The binder covers a patch of a marR-type helix-turn-helix protein from Sphingomonas. The patch has two parts: a helix with exposed hydrophobic side chains, and a neighbouring loop and helix rich in polar groups and arginines. Every structure and outcome here is computed, and none has been measured.

Target sequence: MTDEKRQAQDDRDRVIGVRNLIIEVFAANGNLIETGNRLTQPLGITSALWQVLGALGFAEEPLSVPQIARRMGLTRQSVQRNVDLLVERGLVTREPNPRHRRSALMSLTADGRKTLERVDNRHHPLSARIAAAIGDERVADALHVLRQLNAILEETSASADE

The starting design is an 89-residue helical minibinder: GEEARRALLARLRAEKREFDERNMEMTDEEFRAIGARVLRQVEDWAGDDPENREFFRLARRLYERYLRASGSPGDALLNLFPFLIIMLA

This is the structural model for those sequences.
């Protein structure tokens, strides 16, 4: 096998590896959503509602629907629908948005924070099991790899728009 | 071949731009119609090529999984578009 053929084969192997990683990310995300639904079902909370509650619980300030959607990778239509349900249930409250008069700001009520704690507690045993099975060092390495992937994809998206 | 792939990719990017701009104004039925149309375009592009048909089946399986898991065809499209665009680029 010539050096040129070996280099071409090595390049194909590297591309296949990256493609498999990307496919696995999409599969893992699907698994996480499905698992979230199962964990929160007894509380009447879906993964979608949990993501909205979580975004508001983690935020240091109230968020608009577009801000929640961007943070969680959800459509604004889906977030608006879920916010409306959470407001109706007394878990989220709306406030005027001084920067954007057409866009309300959402924050958790006291009941919303309590509900988020109950939902998060249902996920905690699974997280502990994953940490035990994979190991803290490998979890940290995987996180680093995913952050690098995201940075590269964000740079590529910015360049393609030019 | 290569021209067909680029044409599909350009069309997918245009569909994604419209989706990103207008999803607040779309219904679940419209999202499902977009998903079906997008997958049909990938299937048509794949034709009888075994590797391209395998890619089509993978895309369909991932889309259907997201649709079931999220209960939101709009959120399922948020995953389908980047999967297709990244993998076909």
């Amino acid at each position: 096998m010539t050096d040129e053929k070996r280099q071409a084969q090595d390049d194909r192997d590297r591309v296949i590896g990256v493609r498999n990683l990307i496919i696995e990310v999409f599969a893992a995300n699907g698994n996480l959503i499905e698992t979230g639904n199962r964990l929160t079902q007894p509380l009447g909370i879906t993964s979608a509602l949990w993501q909205v509650l979580g975004a508001l619980g983690f935020a240091e300030e109230p968020l608009s629907v577009p801000q929640i959607a961007r943070r969680m990778g959800l459509t604004r239509q889906s977030v608006q629908r879920n916010v409306d349900l959470l407001v109706e249930r007394g878990l989220v409250t709306r406030e005027p948005n001084p920067r954007h008069r057409r866009s309300a700001l959402m924050s958790l009520t006291a009941d919303g924070r309590k509900t988020l704690e109950r939902v998060d507690n249902r996920h905690h045993p699974l997280s502990a099991r994953i940490a035990a099975a994979i190991g803290d060092e490998r979890v940290a390495d995987a996180l680093h790899v995913l952050r690098q992937l995201n940075a590269i994809l964000e740079e590529t998206s910015a360049s393609a728009d030019e | 071949g290569e021209e067909a792939r680029r044409a599909l990719l350009a069309r997918l990017r245009a569909e994604k731009r419209e989706f990103d701009e207008r999803n607040m104004e779309m219904t679940d039925e419209e999202f499902r119609a977009i998903g079906a149309r997008v997958l049909r375009q990938v299937e048509d592009w794949a034709g009888d090529d075994p590797e391209n048909r395998e890619f089509f089946r993978l895309a369909r399986r991932l889309y259907e999984r997201y649709l079931r898991a999220s209960g939101s065809p709009g959120d399922a499209l948020l995953n389908l578009f980047p999967f297709l665009i990244i993998m076909l680029a």

At the outset, binder helices 3 and 4 cover the target's Ile22, Ile23, Phe26 and Ile33, with helix 4 also reaching Leu74 and Thr75. Helices 1 and 2 meet the target's Arg76, Gln77 and Arg81. Each new design is made from the working design, meaning the best so far, and compared with it. Mutations are always in the binder.

Judged against the starting design, the Met24Gln variant's predicted hold on the target is neither firmer nor looser. Met24, in helix 1, rests against the target's Arg76 and Gln77, while glutamine keeps only the Arg76 contact. A neutral side chain of similar length seems an adequate substitute.

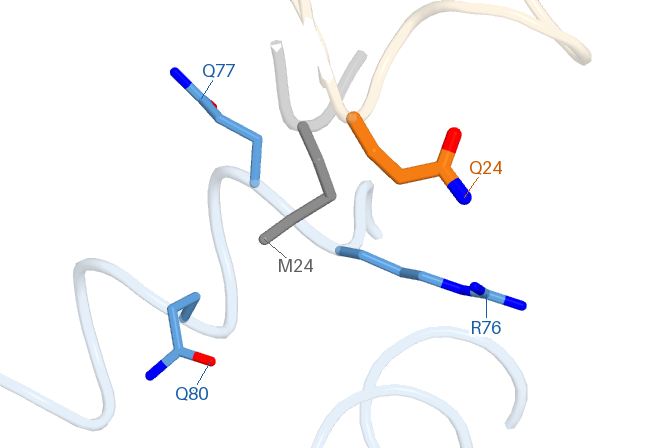
Met24Gln beside target Arg76, Gln77 and Gln80, with the old side chain gray, the new one orange and target residues blue. These views use one predicted model apiece and draw its polar contacts as dashes; the text counts only contacts that most of the models share.

Under Asp75Ser, modelled binding is far worse. Asp75, in helix 4, lies against the target's Leu74 and hydrogen-bonds to Ser78 and to both the backbone and side chain of Thr75. Serine only grazes these residues, and binder Asp28 also loses its hydrogen bond to target Gln77. Serine is probably too short to replace a carboxylate that accepts several hydrogen bonds at once.

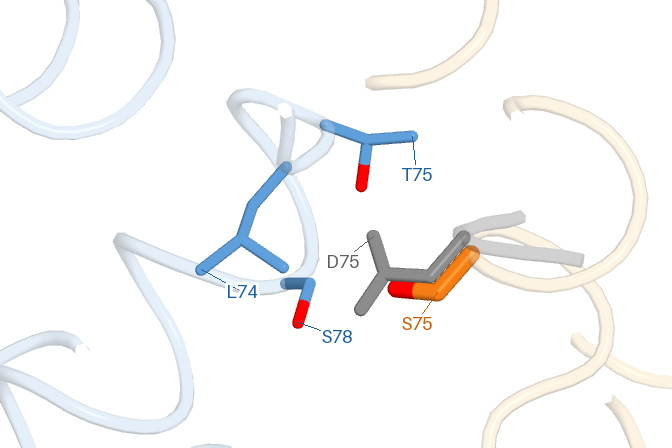
Asp75Ser with target Leu74, Thr75 and Ser78.

On this prediction, Glu21Asp would make binding about the same. Neither side chain at this helix 1 position makes lasting contact with the target, and the charge is conserved.

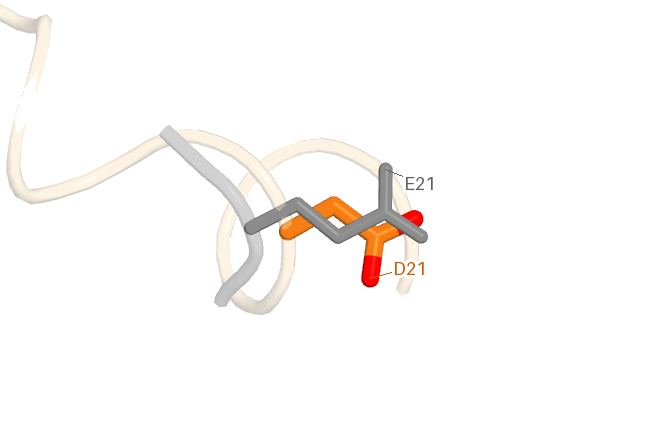
Glu21Asp, with no target residue near enough to draw.

The computed outcome of Leu62Tyr is a loss of binding. Leu62, in helix 3, sits on the target's Phe26 and Ala27. Tyrosine keeps both and reaches Ile23, but the binder's neighbouring Tyr66 loses contact with target Gly30 and its hydrogen bonds to Asn29 and the Phe26 backbone. The larger ring may crowd a spot that leucine already fills.

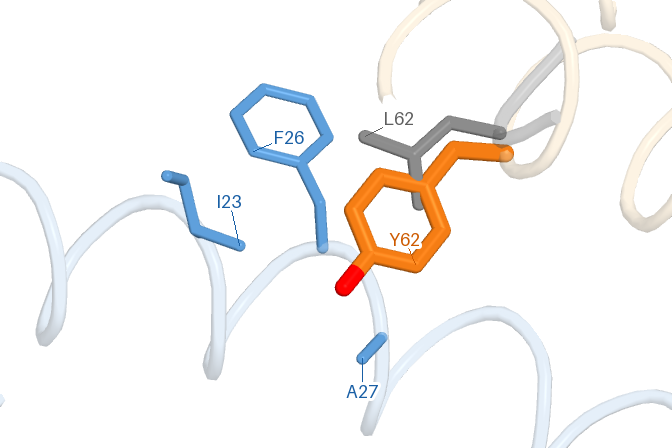
Leu62Tyr with target Ile23, Phe26 and Ala27.

With Phe83Tyr and Ile86Met together in helix 4, predicted binding appears diminished. Tyrosine touches the target's Ile23 and Phe26 just as phenylalanine does, and methionine keeps Ile22 while adding Leu153. Elsewhere, binder Arg65 settles closer against target Asn31, and binder Tyr66 leaves Gly30. These shifts do not readily explain the loss, and neither mutation can be singled out.

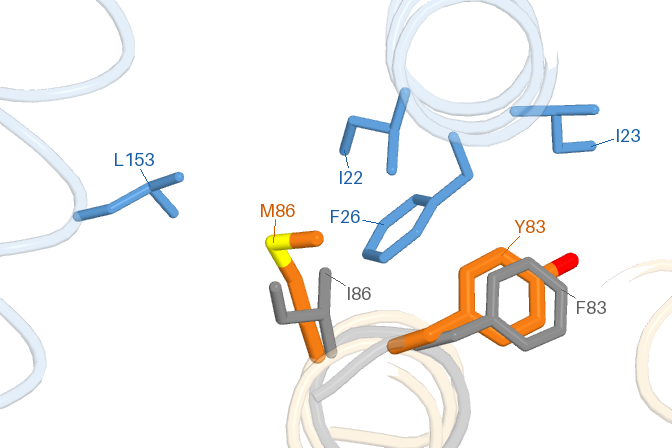
Phe83Tyr and Ile86Met with target Ile22, Ile23, Phe26 and Leu153.

The Phe31Met variant's modelled grip is about level with the working design's. Phe31, in helix 2, only brushes the target's Gln77. Flexible methionine makes fuller contact, to no evident benefit.

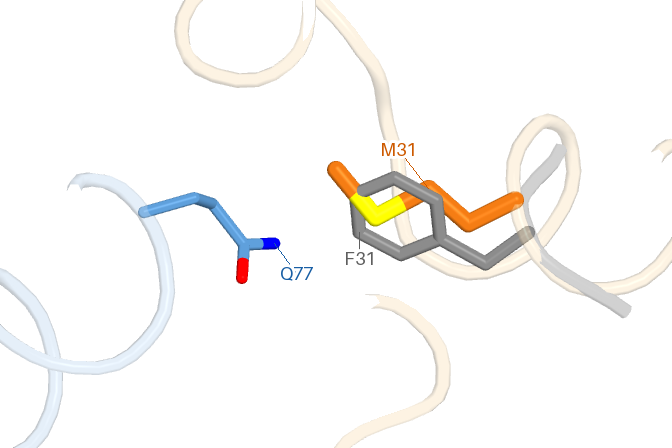
Phe31Met with target Gln77.

Under Asn23Gln plus Arg65His, predicted binding is better, and this becomes the working design. In helix 1, Asn23 hardly reaches the target. The longer glutamine lies along Thr75 and Arg76 and hydrogen-bonds to the Arg76 backbone, while binder Asp20 gains a backbone hydrogen bond to that arginine.

In helix 3, Arg65 has a salt bridge to target Glu34 and a hydrogen bond to Asn31. Histidine instead nestles against Gly30 and Asn31 and hydrogen-bonds to Glu34. Glutamine's reach or histidine's compact fit could explain the gain, but the two are not tested separately. It comes despite binder Asp28 and Tyr66 losing their hydrogen bonds to the target.

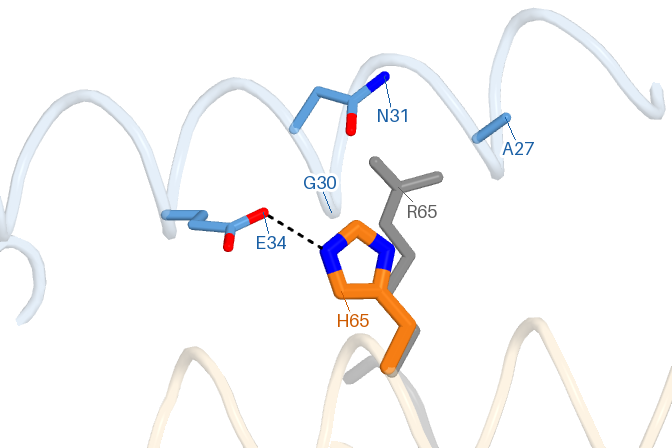
Arg65His with target Ala27, Gly30, Asn31 and Glu34.

Glu15Gln would leave binding much as it is, according to the prediction. Binder Met24 picks up target Gln80, but position 15, in helix 1, has no stable contact with or without its charge.

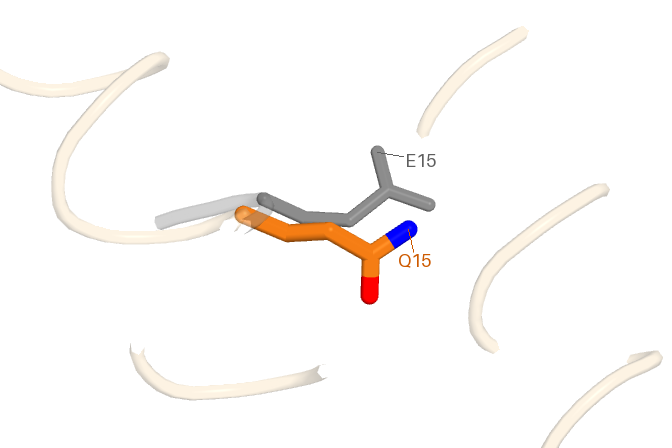
Glu15Gln, with no target residue within drawing range.

The modelled result of Leu62Trp with Tyr66Phe, both in helix 3, is a large loss. Tryptophan stays on the target's Phe26 and hydrogen-bonds to its backbone, but gives up leucine's contact with Ala27. Tyr66 rests on target Asn29 and Ile33, whereas phenylalanine merely skims Asn29 and Gly30. As with Leu62Tyr, excess bulk at position 62 is a plausible cause, though the missing hydroxyl at 66 may contribute.

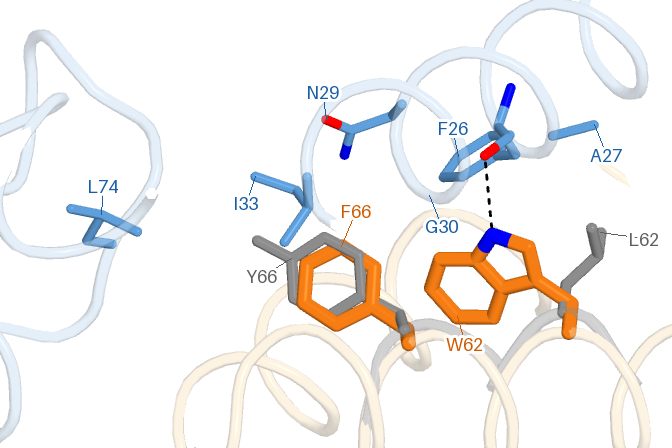
Leu62Trp and Tyr66Phe with target Phe26, Ala27, Asn29, Gly30, Ile33 and Leu74.

In the presence of Met24Arg, computed binding appears weaker. Arginine loses methionine's contact with target Gln77 and puts a positive charge beside Arg76. Binder Asp20 and Gln23 lose interactions with Arg76, and Leu62 leaves Ala27, although Tyr66 regains Phe26 and Gly30. Since neutral glutamine is tolerated here in the earlier design, charge repulsion is the likely problem.

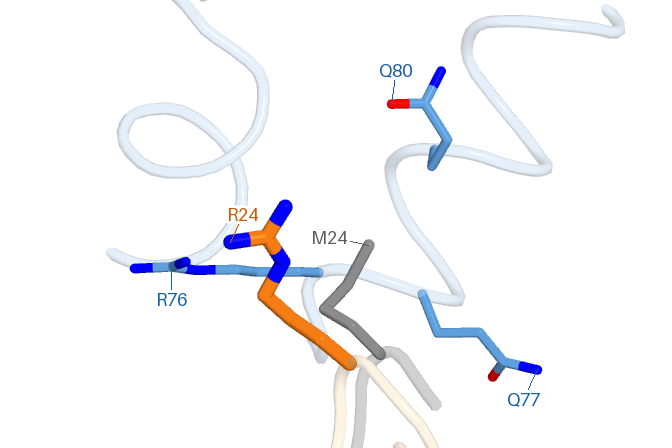
Met24Arg with target Arg76, Gln77 and Gln80.

The Phe31Tyr variant is predicted to hold the target about as firmly as the working design. Phe31 now leans on target Gln77, but tyrosine scarcely meets it, and binder Gln23 sits less closely against Arg76. Taken with the methionine result, this suggests a permissive position.

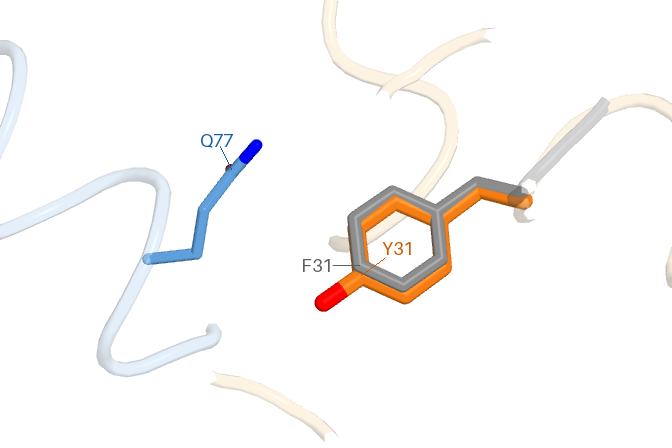
Phe31Tyr with target Gln77.

Under Ala76Ser, expected binding is essentially unaffected. Neither small side chain at this helix 4 position engages the target, and binder Asp28 recovers its hydrogen bond to target Gln77 without apparent advantage.

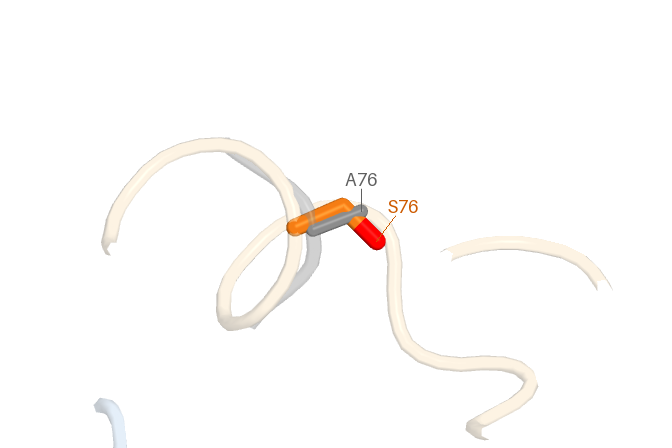
Ala76Ser, with no target residue close enough to show.

On this prediction, Pro82Asn would make binding much stronger, and it joins Asn23Gln and Arg65His in the working design. Pro82, in helix 4, is only in glancing contact with the target's Phe26, while asparagine sits against it. Farther away, binder Gln23 gains hydrogen bonds with target Gln77, and Met24 reaches Gln80. Proline lacks the backbone NH that helices use for hydrogen bonding, so replacing it may let the binder seat better. The gain could reflect losing proline as much as adding asparagine.

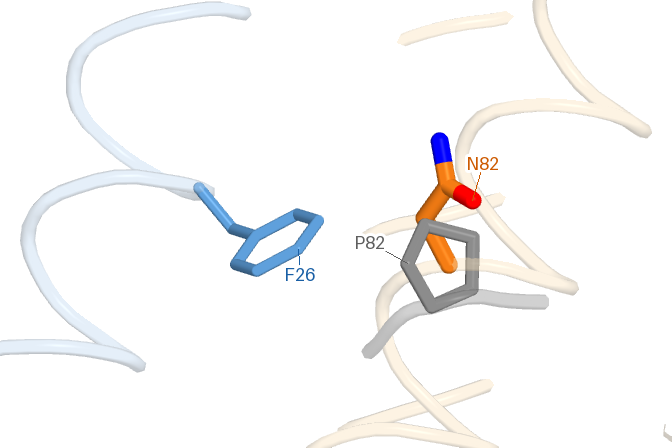
Pro82Asn with target Phe26.

The predicted outcome of Gln23Lys with Ala69Phe is a steep loss. Lysine keeps contact with target Thr75 but none of glutamine's hydrogen bonds to Arg76 and Gln77. Binder Asp20 and Met24 also lose their links to Arg76 and Gln80, respectively. In helix 3, phenylalanine retains alanine's Glu34 contact and backbone hydrogen bond to Asn37, but loses Ile33. Positive charge near target Arg76, a ring too large for alanine's place, or both could be responsible.

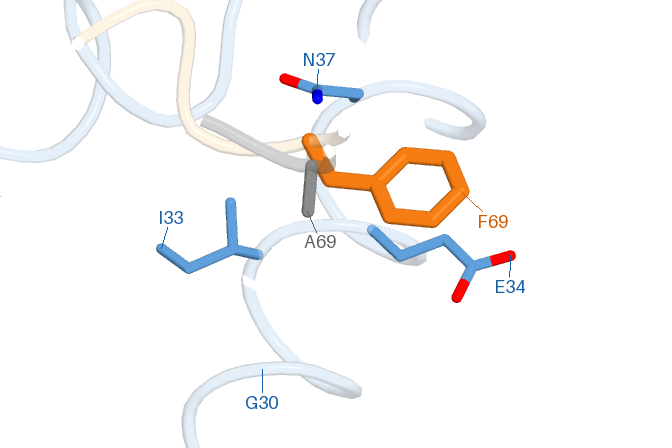
Ala69Phe with target Gly30, Ile33, Glu34 and Asn37.

With Gln23Arg and Phe83Tyr, modelled binding appears greatly diminished. Arginine, like lysine, keeps only target Thr75. The same Asp20 and Met24 links disappear, and binder Phe19 leaves Thr75. Tyr83 keeps Phe26 and adds Ile23. The repeated pattern points toward position 23, but Phe83Tyr also features in an earlier loss and may share the blame.

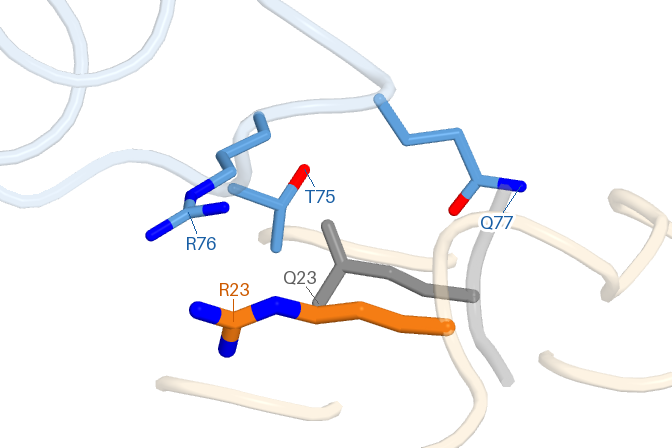
Gln23Arg with target Thr75, Arg76 and Gln77.

The best design overall carries Asn23Gln, Arg65His and Pro82Asn. It has a confidently modelled interface and is predicted to bind far better than the start.

Its sequence is: GEEARRALLARLRAEKREFDERQMEMTDEEFRAIGARVLRQVEDWAGDDPENREFFRLARRLYEHYLRASGSPGDALLNLFNFLIIMLA

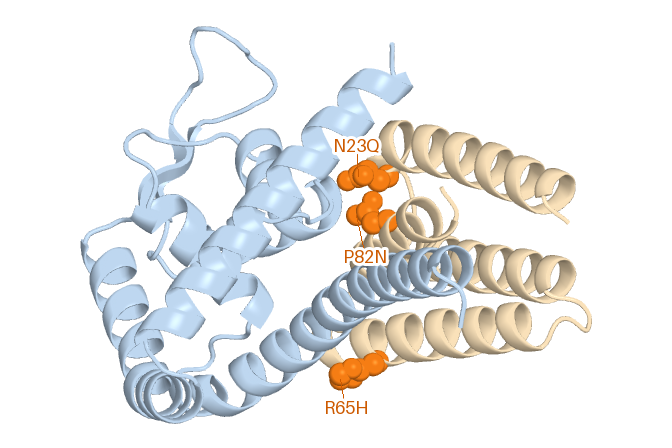
The whole final complex, with the target pale blue, the binder pale orange and side chains that differ from the start as orange spheres.

For this target, the predictions favor close, mostly hydrophobic cover over Ile22, Ile23, Phe26 and Ala27, supplied by binder Leu58, Leu62, Phe83, Ile86 and Met87. Position 62 does best as leucine, and 82 does much better as asparagine than as proline. Farther along that target helix, the best design uses compact His65 and Ala69, though their individual contributions are unresolved.

On the polar side, the predictions favor aspartate at binder position 75 to hydrogen-bond with target Thr75 and Ser78, glutamine at 23 to reach the backbone of Arg76 and Gln77, and a neutral side chain at 24. Binder positions 15, 21, 31 and 76 tolerate the conservative mutations tried. They argue against trimming Asp75 to serine, placing large aromatics at 62, or adding positive charge near the target's Arg76.